Q: The target is a DUF4232 domain-containing protein from an uncultured Jatrophihabitans species: MSSAAPRSTCTNVTVRVIRGSAAQGIEFAALQFSNAGKKACELYGYPMATLRLQGKQIGTPAQPATTATSAMKLAPGGTAESRLVDYVSCQAPLSDSVRVVVPGSTIHTVRPAQLRACVLRVGKLGQPE

The starting nanobody, numbered sequentially, is: DVQLVESGGGLVQPGGSLRLSCAASGDIFGIIVMGWYRQAPGKQRELVATILEDGLSKYADSVKGRFTISRDNAKNTVYLQMNSLRPEDTAVYYCNANKFRSSGRILDYWGQGTLVTVSS

Predicted starting complex, target first:
């Protein structure tokens, strides 16, 4: 039996990006992944998130905020959230969008987002609040 | 809700050291930034140091090289080691946590503060 790593089983996922207010030099966006399919599925891993300006990448992709295992099971209509956080310590250009890759998947989308690529982190999947 | 409890404040002579602790409890999922602020009488509260979940830290210029922020994620506790204290460090020190909501709003939680007095 060949060895295989767990992979996300969600194949119909919608992505929302919800920008948060800046506070004390911190800016964030909630990256929400909703199971738009009719069966329960699992997301595994951290999303990829890369800021863009005028169609070009700015900065490097966000780093995982932790080394913890990130996984979440989603019922139909269920939503998982990862927090994209920028610790604003520089004067990098303001993005117009973010390219988001669904955890453990090739599913991706580009969504409007105004963030700076100073110190970007993406969090472990969790329940939206 | 989130509760933040500071401890470790006190009276110390110039050049001395203190270690502040801030224990977080309650509904702590979603907190991504914790930090220390201070407020001297009649002045605005000012940032001292912040720390992300992965340990990345930032300091006010006035405390760089003298203060160190750290965290113990297993205990949900953040520390501020204050060395080479000066009279101008006298203030009430407040622990802060930012919890991000999916609506895009930020919830700020504050402790009640711990007094640090640096006096000869």
């Amino acid at each position: 039996m060949s060895s295989a790593a767990p992979r996300s089983t969600c194949t119909n996922v919608t992505v929302r990006v919800i920008r948060g207010s800046a506070a004390q030099g911190i800016e964030f966006a909630a990256l929400q992944f909703s199971n738009a399919g009719k069966k329960a599925c699992e997301l595994y891993g951290y999303p990829m998130a890369t800021l863009r300006l005028q169609g070009k990448q700015i900065g490097t992709p966000a780093q995982p905020a932790t080394t913890a295992t990130s996984a979440m099971k989603l019922a139909p209509g269920g939503t998982a959230e990862s927090r994209l956080v920028d610790y604003v310590s520089c004067q990098a250009p303001l993005s117009d969008s973010v390219r988001v890759v669904v955890p453990g998947s090739t599913i991706h989308t580009v969504r409007p987002a105004q963030l700076r690529a100073c110190v970007l982190r993406v969090g472990k999947l969790g329940q939206p609040e | 809700d989130v509760q933040l409890v500071e401890s470790g404040g006190g009276l110390v002579q110039p050049g001395g050291s203190l270690r502040l602790s801030c224990a977080a409890s309650g509904d702590i999922f979603g907190i991504i930034v914790m930090g220390w602020y201070r407020q001297a009488p009649g002045k605005q509260r000012e940032l001292v140091a912040t720390i992300l979940e992965d340990g990345l830290s930032k300091y006010a210029d006035s405390v760089k090289g003298r203060f160190t922020i750290s965290r113990d994620n297993a205990k949900n506790t953040v520390y501020l080691q204050m060395n080479s204290l000066r009279p101008e460090d006298t203030a009430v020190y407040y622990c802060n946590a930012n919890k991000f909501r999916s609506s895009g709003r930020i919830l700020d939680y504050w402790g009640q503060g711990t007094l640090v007095t640096v006096s000869s």

A: Every structure and effect here is computed, not measured, with outcomes drawn from comparing predicted interfaces.

Q: What do Thr50→Ile and Asp54→Glu do in the nanobody's CDR2 loop?

A: They are predicted to be harmless but no help. Neither design has a reliable placement on the target, so the starting nanobody remains the template.

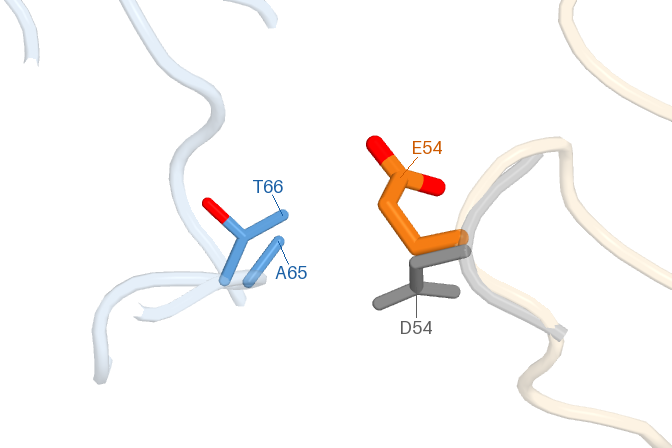
Asp54→Glu near target Ala65 and Thr66, with the old binder overlaid on the new pose (old side chain gray, new orange, target residues blue). Each close-up shows one of several predicted models, with close polar atoms joined by dashes; the discussion ignores those that don't recur across predictions.

Q: What about Glu53→Asn in CDR2 with Ser102→His in CDR3?

A: This mutant is predicted to bind more weakly. Its position is also uncertain, so contacts cannot explain why.

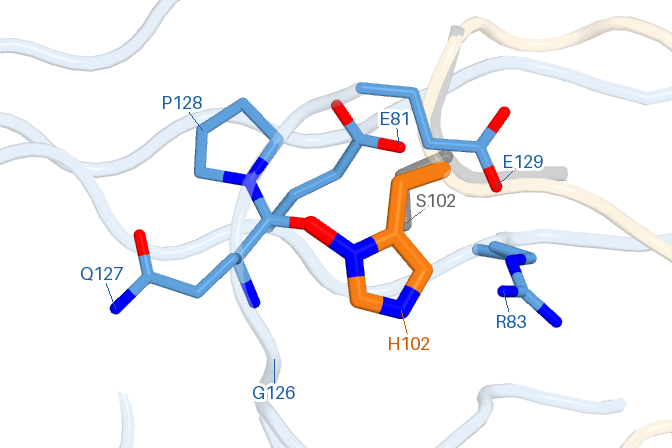
Ser102→His near target Glu81, Pro128 and Glu129, with the old binder overlaid on the new pose.

Q: And Phe100→Tyr, Ser103→Asp and Gly104→Gln in CDR3?

A: Together they are predicted to be harmful. They add polar groups and remove a flexible glycine, but without a dependable pose the cause is unclear.

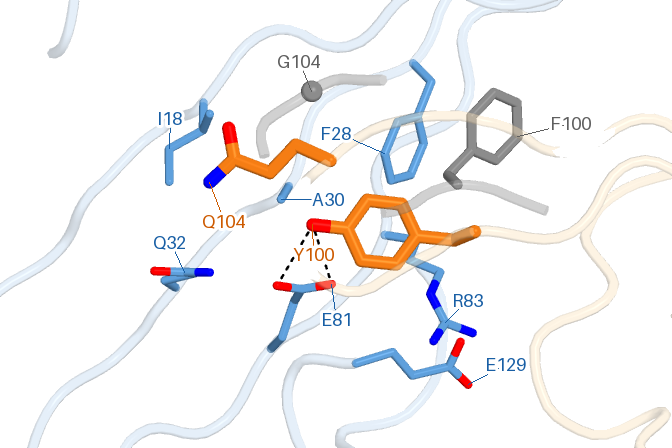
Phe100→Tyr and Gly104→Gln near target Ile18, Phe28 and Arg83.

Q: How do Glu53→Ser and Asp54→Glu fare in CDR2?

A: Weaker binding is predicted, again with no trustworthy contacts to interpret. The template is unchanged.

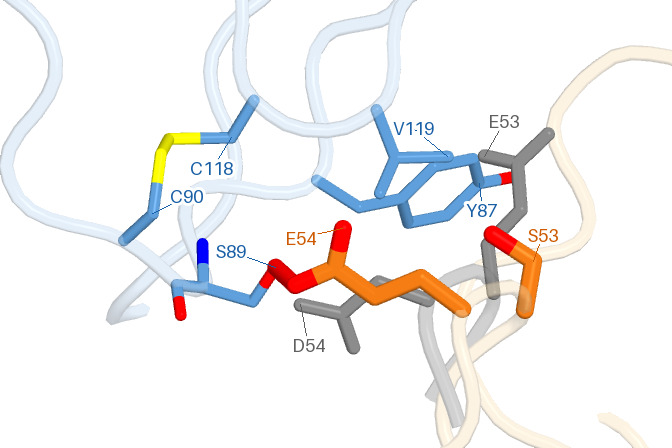
Glu53→Ser and Asp54→Glu near target Tyr87 and Val119, with the old binder overlaid on the new pose.

Q: What comes of Asn98→Ile and Lys99→Arg in CDR3?

A: The pair is predicted to be helpful, and this mutant becomes the template. A credible pose emerges: Ile98 rests against the target's Ala23, Gln24 and Phe28, while Arg99 forms a salt bridge with target Glu129. A nonpolar side chain plausibly suits that largely hydrophobic patch better than an amide, though either mutation could be responsible.

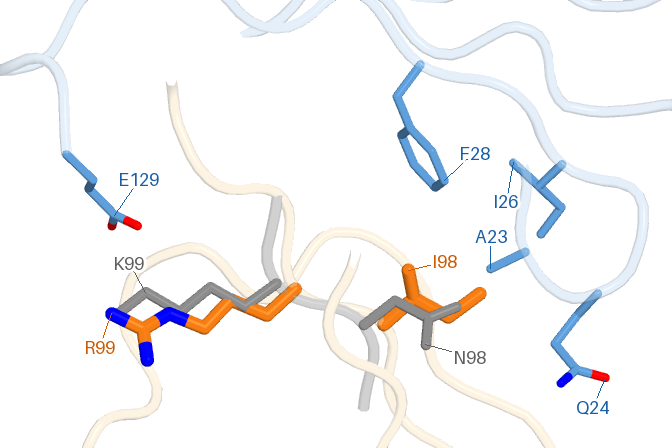
Asn98→Ile and Lys99→Arg with target Ala23, Gln24, Phe28 and Glu129.

Q: What about Thr50→Val in CDR2 with Phe100→Tyr in CDR3?

A: They are predicted to be harmful. Val50 still touches target Tyr87 but loses threonine's hydrogen bonds to it. Phe100 lies against the target's Gly20, Phe28, Ala29, Ala30 and Arg83, its backbone hydrogen-bonding to Arg83. Of these, Tyr100 keeps only Phe28 and Ala30, and it bonds to the backbone of target Ile18. The added hydroxyl may shift the loop, since the binder's Val33 and Ile98 also leave target Phe28.

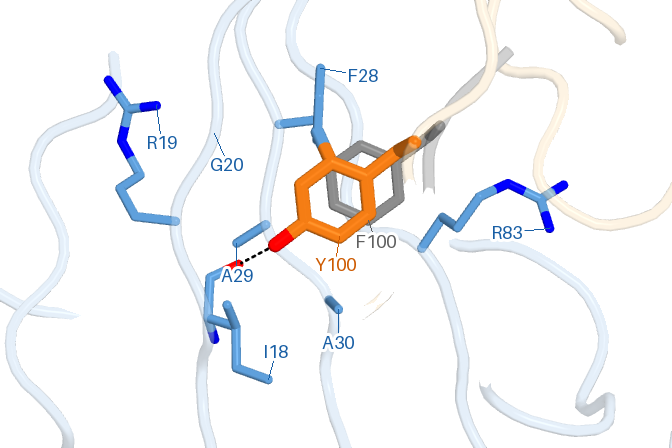
Phe100→Tyr among target Ile18, Phe28, Ala30 and Arg83.

Q: And Asp54→Trp and Leu56→Tyr in CDR2, with Phe100→Ile in CDR3?

A: Much weaker binding is predicted, and the pose becomes unreliable. In the template, Asp54 makes a backbone hydrogen bond with target Ala65 and a salt bridge with target Arg121, while Leu56 meets target Tyr87 and Val119. Phe100's broadly contacting ring goes too, so the blame cannot be divided.

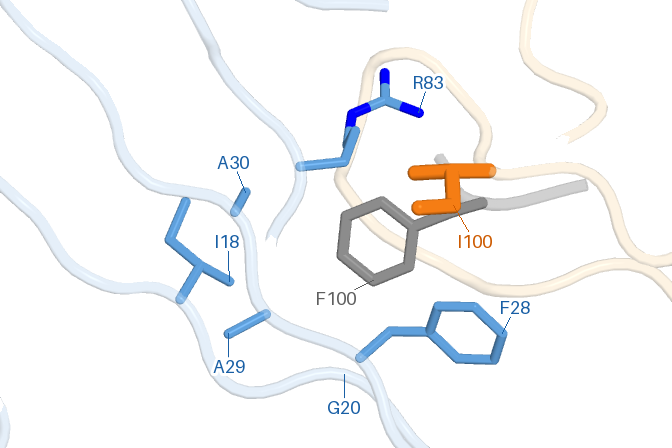
Phe100→Ile near target Phe28, Ala30 and Arg83, with the mutant overlaid on the earlier pose.

Q: What do Ile51→Leu and Leu52→Phe do in CDR2?

A: They are predicted to be very harmful, leaving no clear docking position. In the template, Ile51's backbone hydrogen-bonds to target Tyr87, and Leu52 leans on that residue. A larger ring or altered branching may disturb this fit.

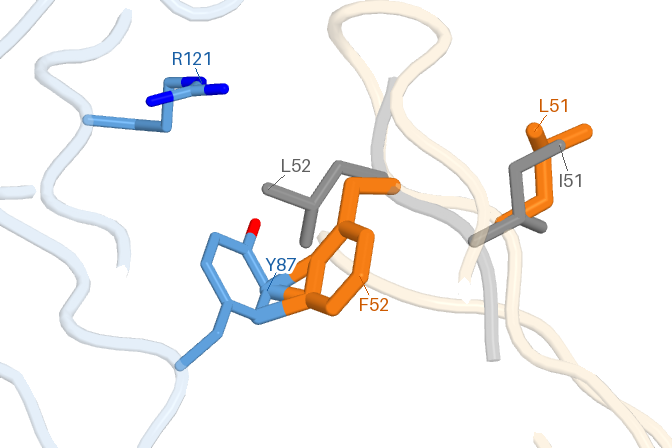
Ile51→Leu and Leu52→Phe near target Tyr87 and Arg121.

Q: How about Leu52→Ile with Asp54→Asn in that loop?

A: The mutant is predicted to bind more weakly and has no settled pose. Isoleucine branches closer to the backbone, which may suit target Tyr87 less well, and neutral asparagine cannot form a salt bridge with target Arg121. Their effects are not separated.

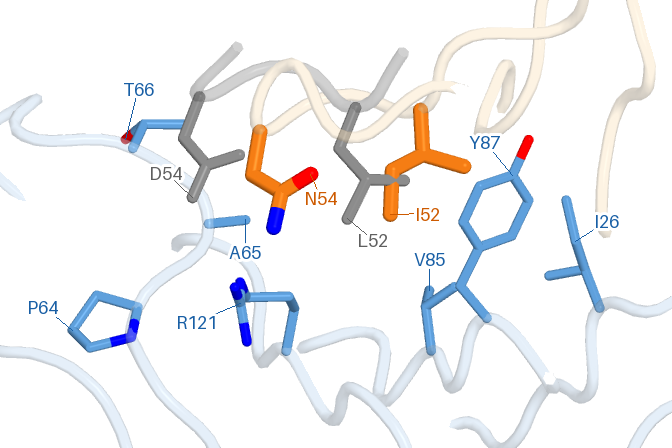
Leu52→Ile and Asp54→Asn near target Ala65, Tyr87 and Arg121.

Q: What follows from Asp54→Glu and Gly55→Phe in CDR2, with Ile106→Val in CDR3?

A: Tighter binding is predicted, making this the template. Phe55 reaches target Thr66, where glycine had no stable contact. Val106 keeps target Ser21 and Phe28 while trading Ala23 for Gly20. The binder's Leu52 gains target Ala65 and Val85, and its Phe29 gains target Glu129.

Glu54, however, holds no lasting contact, and the binder loses Arg99's salt bridge and Thr50's hydrogen bonds. The new packing apparently outweighs those polar links.

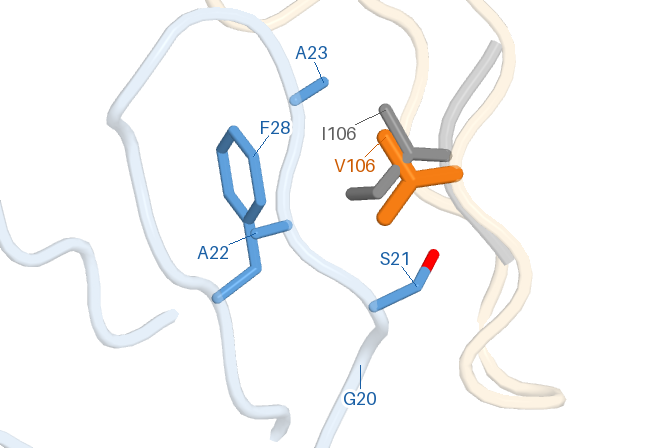
Ile106→Val beside target Gly20, Ser21, Ala23 and Phe28.

Q: What about Lys58→Ile in CDR2 with Ile98→Asn in CDR3?

A: This combination is predicted to be strongly harmful. Ile58 keeps lysine's contact with target Tyr87 and adds Val119, but Asn98 loses target Ala23 and Gln24, retaining only Phe28. The binder's Asp108 also loses its hydrogen bond to target Gln24. Poorer packing around position 98 seems the likelier cause.

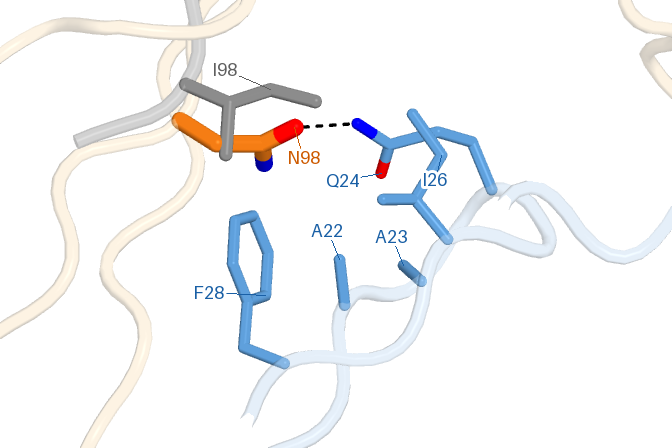
Ile98→Asn beside target Ala23, Gln24 and Phe28.

Q: And Phe55→Leu in CDR2 with Ser102→Arg in CDR3?

A: The prediction is far weaker binding, with no dependable placement. In the template, Ser102 hydrogen-bonds to target Glu81 and the backbone of Glu129, and touches Pro128. Arginine may be too large there despite its complementary charge, although removing Phe55's ring from target Thr66 could also matter.

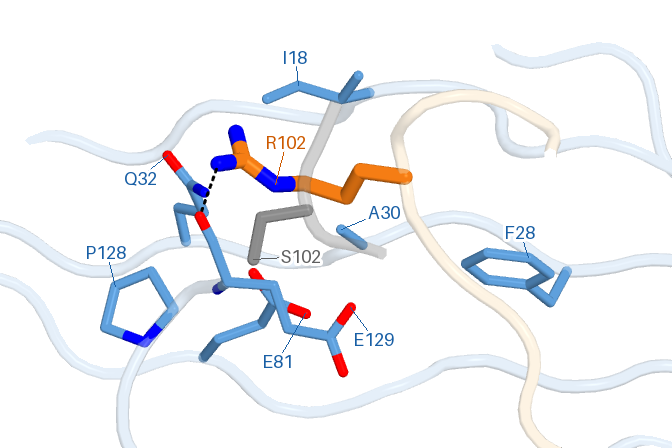
Ser102→Arg near target Glu81, Pro128 and Glu129.

Q: What do Phe29→Val in CDR1 and Asn96→Gln at the base of CDR3 do?

A: They are predicted to weaken binding greatly. Their own contacts hardly explain it: position 29 still meets target Glu129, and position 96 still grazes target Gln24. The effect may be indirect, as the binder's Ile32 leaves target Val85, and its Val33 and Ile98 leave target Phe28.

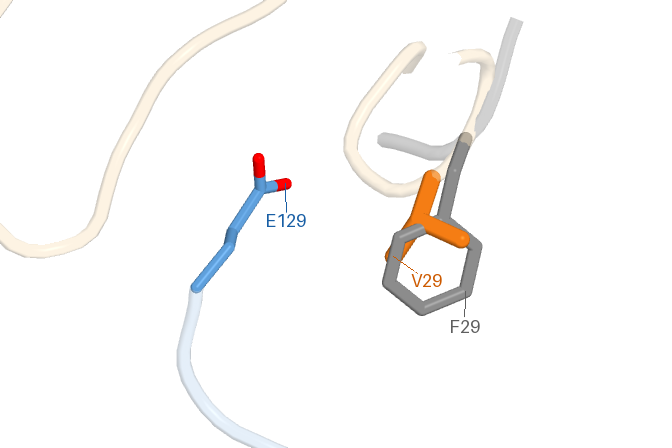
Phe29→Val beside target Glu129.

Q: How do Ser102→Asn, Gly104→Val and Asp108→Glu fare in CDR3?

A: They are predicted to be very harmful, and the pose turns uncertain. Each enlarges a residue near the target: Ser102 sits in its hydrogen-bond network, Gly104 skims target Ile18 through Ser21, and Asp108 bonds to target Gln24. Crowding is a plausible reason.

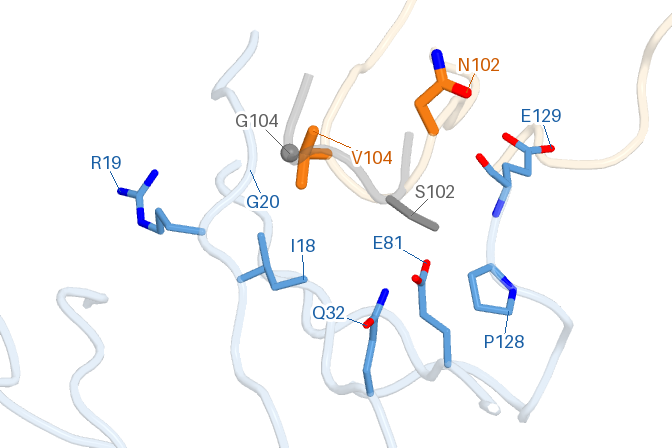
Ser102→Asn and Gly104→Val near target Ile18, Gly20, Glu81 and Glu129.

Q: What about Phe100→Leu and Val106→Leu in the same loop?

A: This mutant is predicted to bind much more weakly, with no reliable pose. Both template residues touch target Gly20 and Phe28. Leucine keeps them hydrophobic but replaces a flat ring at 100 and lengthens 106, suggesting that shape matters here.

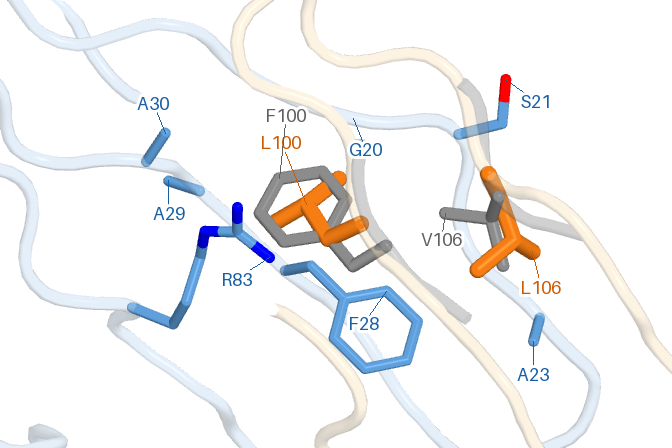
Phe100→Leu and Val106→Leu near target Gly20, Ser21, Phe28 and Arg83.

Q: And Leu56→Trp with Lys58→Ile in CDR2?

A: These are predicted to be helpful and pass into the template. Trp56 keeps leucine's contacts with target Tyr87 and Arg121 and adds Val119, while Ile58 stays against Tyr87. The broad ring probably covers this surface better, although the binder's Leu52 loses target Tyr87. Ile58's presence here also strengthens the suspicion that Asn98 caused the earlier drop.

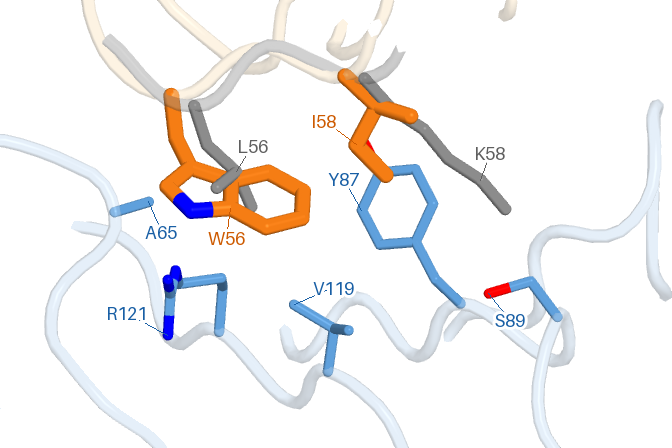
Leu56→Trp and Lys58→Ile with target Tyr87, Val119 and Arg121.

Q: What comes of Ile32→Tyr and Val33→Phe in CDR1, with Glu53→Asp in CDR2?

A: A large loss in binding is predicted. Tyr32 keeps target Val85 but loses Phe28 and Arg83; Phe33 keeps target Ile26 but exchanges Phe28 for Val85. Asp53 moves from target Thr66 to Ala65 and forms a salt bridge with Arg121, while the binder's Glu54 gains hydrogen bonds to target Thr67. These apparently cannot offset the lost packing, which includes Leu52's contacts with target Ala65, Val85 and Arg121.

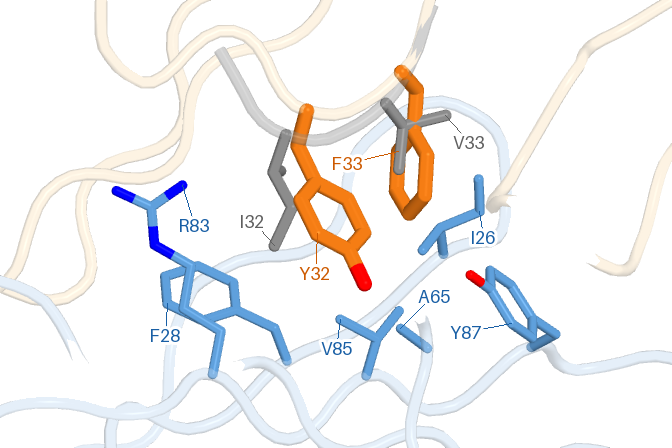
Ile32→Tyr and Val33→Phe near target Ile26, Phe28, Arg83 and Val85.

Q: What about Ile31→Arg in CDR1 with Trp56→Leu in CDR2?

A: The pair is predicted to be harmful. Neither residue at 31 engages the target consistently. Leu56 keeps target Arg121 but loses Tyr87 and Val119, and the binder's Leu52 loses target Ala65 and Arg121. That points toward the missing tryptophan, without excluding an indirect effect of Arg31.

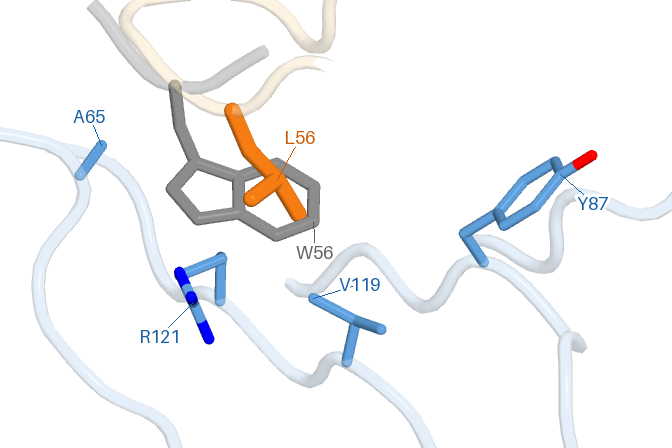
Trp56→Leu near target Tyr87, Val119 and Arg121.

Q: Which design is best overall?

A: The template carrying Asp54→Glu, Gly55→Phe, Leu56→Trp, Lys58→Ile, Asn98→Ile, Lys99→Arg and Ile106→Val. It is predicted to bind far more tightly than the start, with moderate confidence in its interface: DVQLVESGGGLVQPGGSLRLSCAASGDIFGIIVMGWYRQAPGKQRELVATILEEFWSIYADSVKGRFTISRDNAKNTVYLQMNSLRPEDTAVYYCNAIRFRSSGRVLDYWGQGTLVTVSS

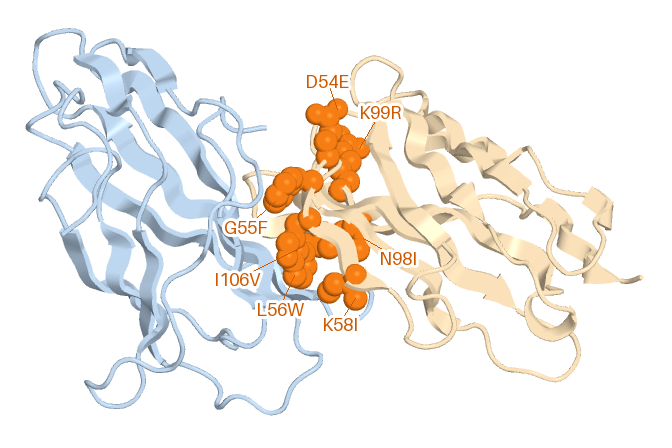
The final complex, with the target pale blue, the binder pale orange and side chains differing from the start as orange spheres.

Q: What does this target want from a binder?

A: The predictions favor close nonpolar packing on two patches. Around target Phe28, they favor the binder's aliphatic Ile32, Val33, Ile98 and Val106, plus the ring of Phe100. Across target Ala65 to Thr67, Tyr87, Val119 and Arg121, they favor Leu52, aromatic Phe55 and Trp56, and Ile58. Short polar residues complete the interface: Ser102 bonds to target Glu81 and Glu129, and Asp108 to target Gln24, which framework Tyr37 and Trp110 also touch.

Since mutations came in groups, individual preferences remain inferences. The predictions argue against extra bulk at binder positions 32, 33, 102 and 104, a polar residue at 98, replacing Phe100 or Leu52, and giving up packing for a salt bridge.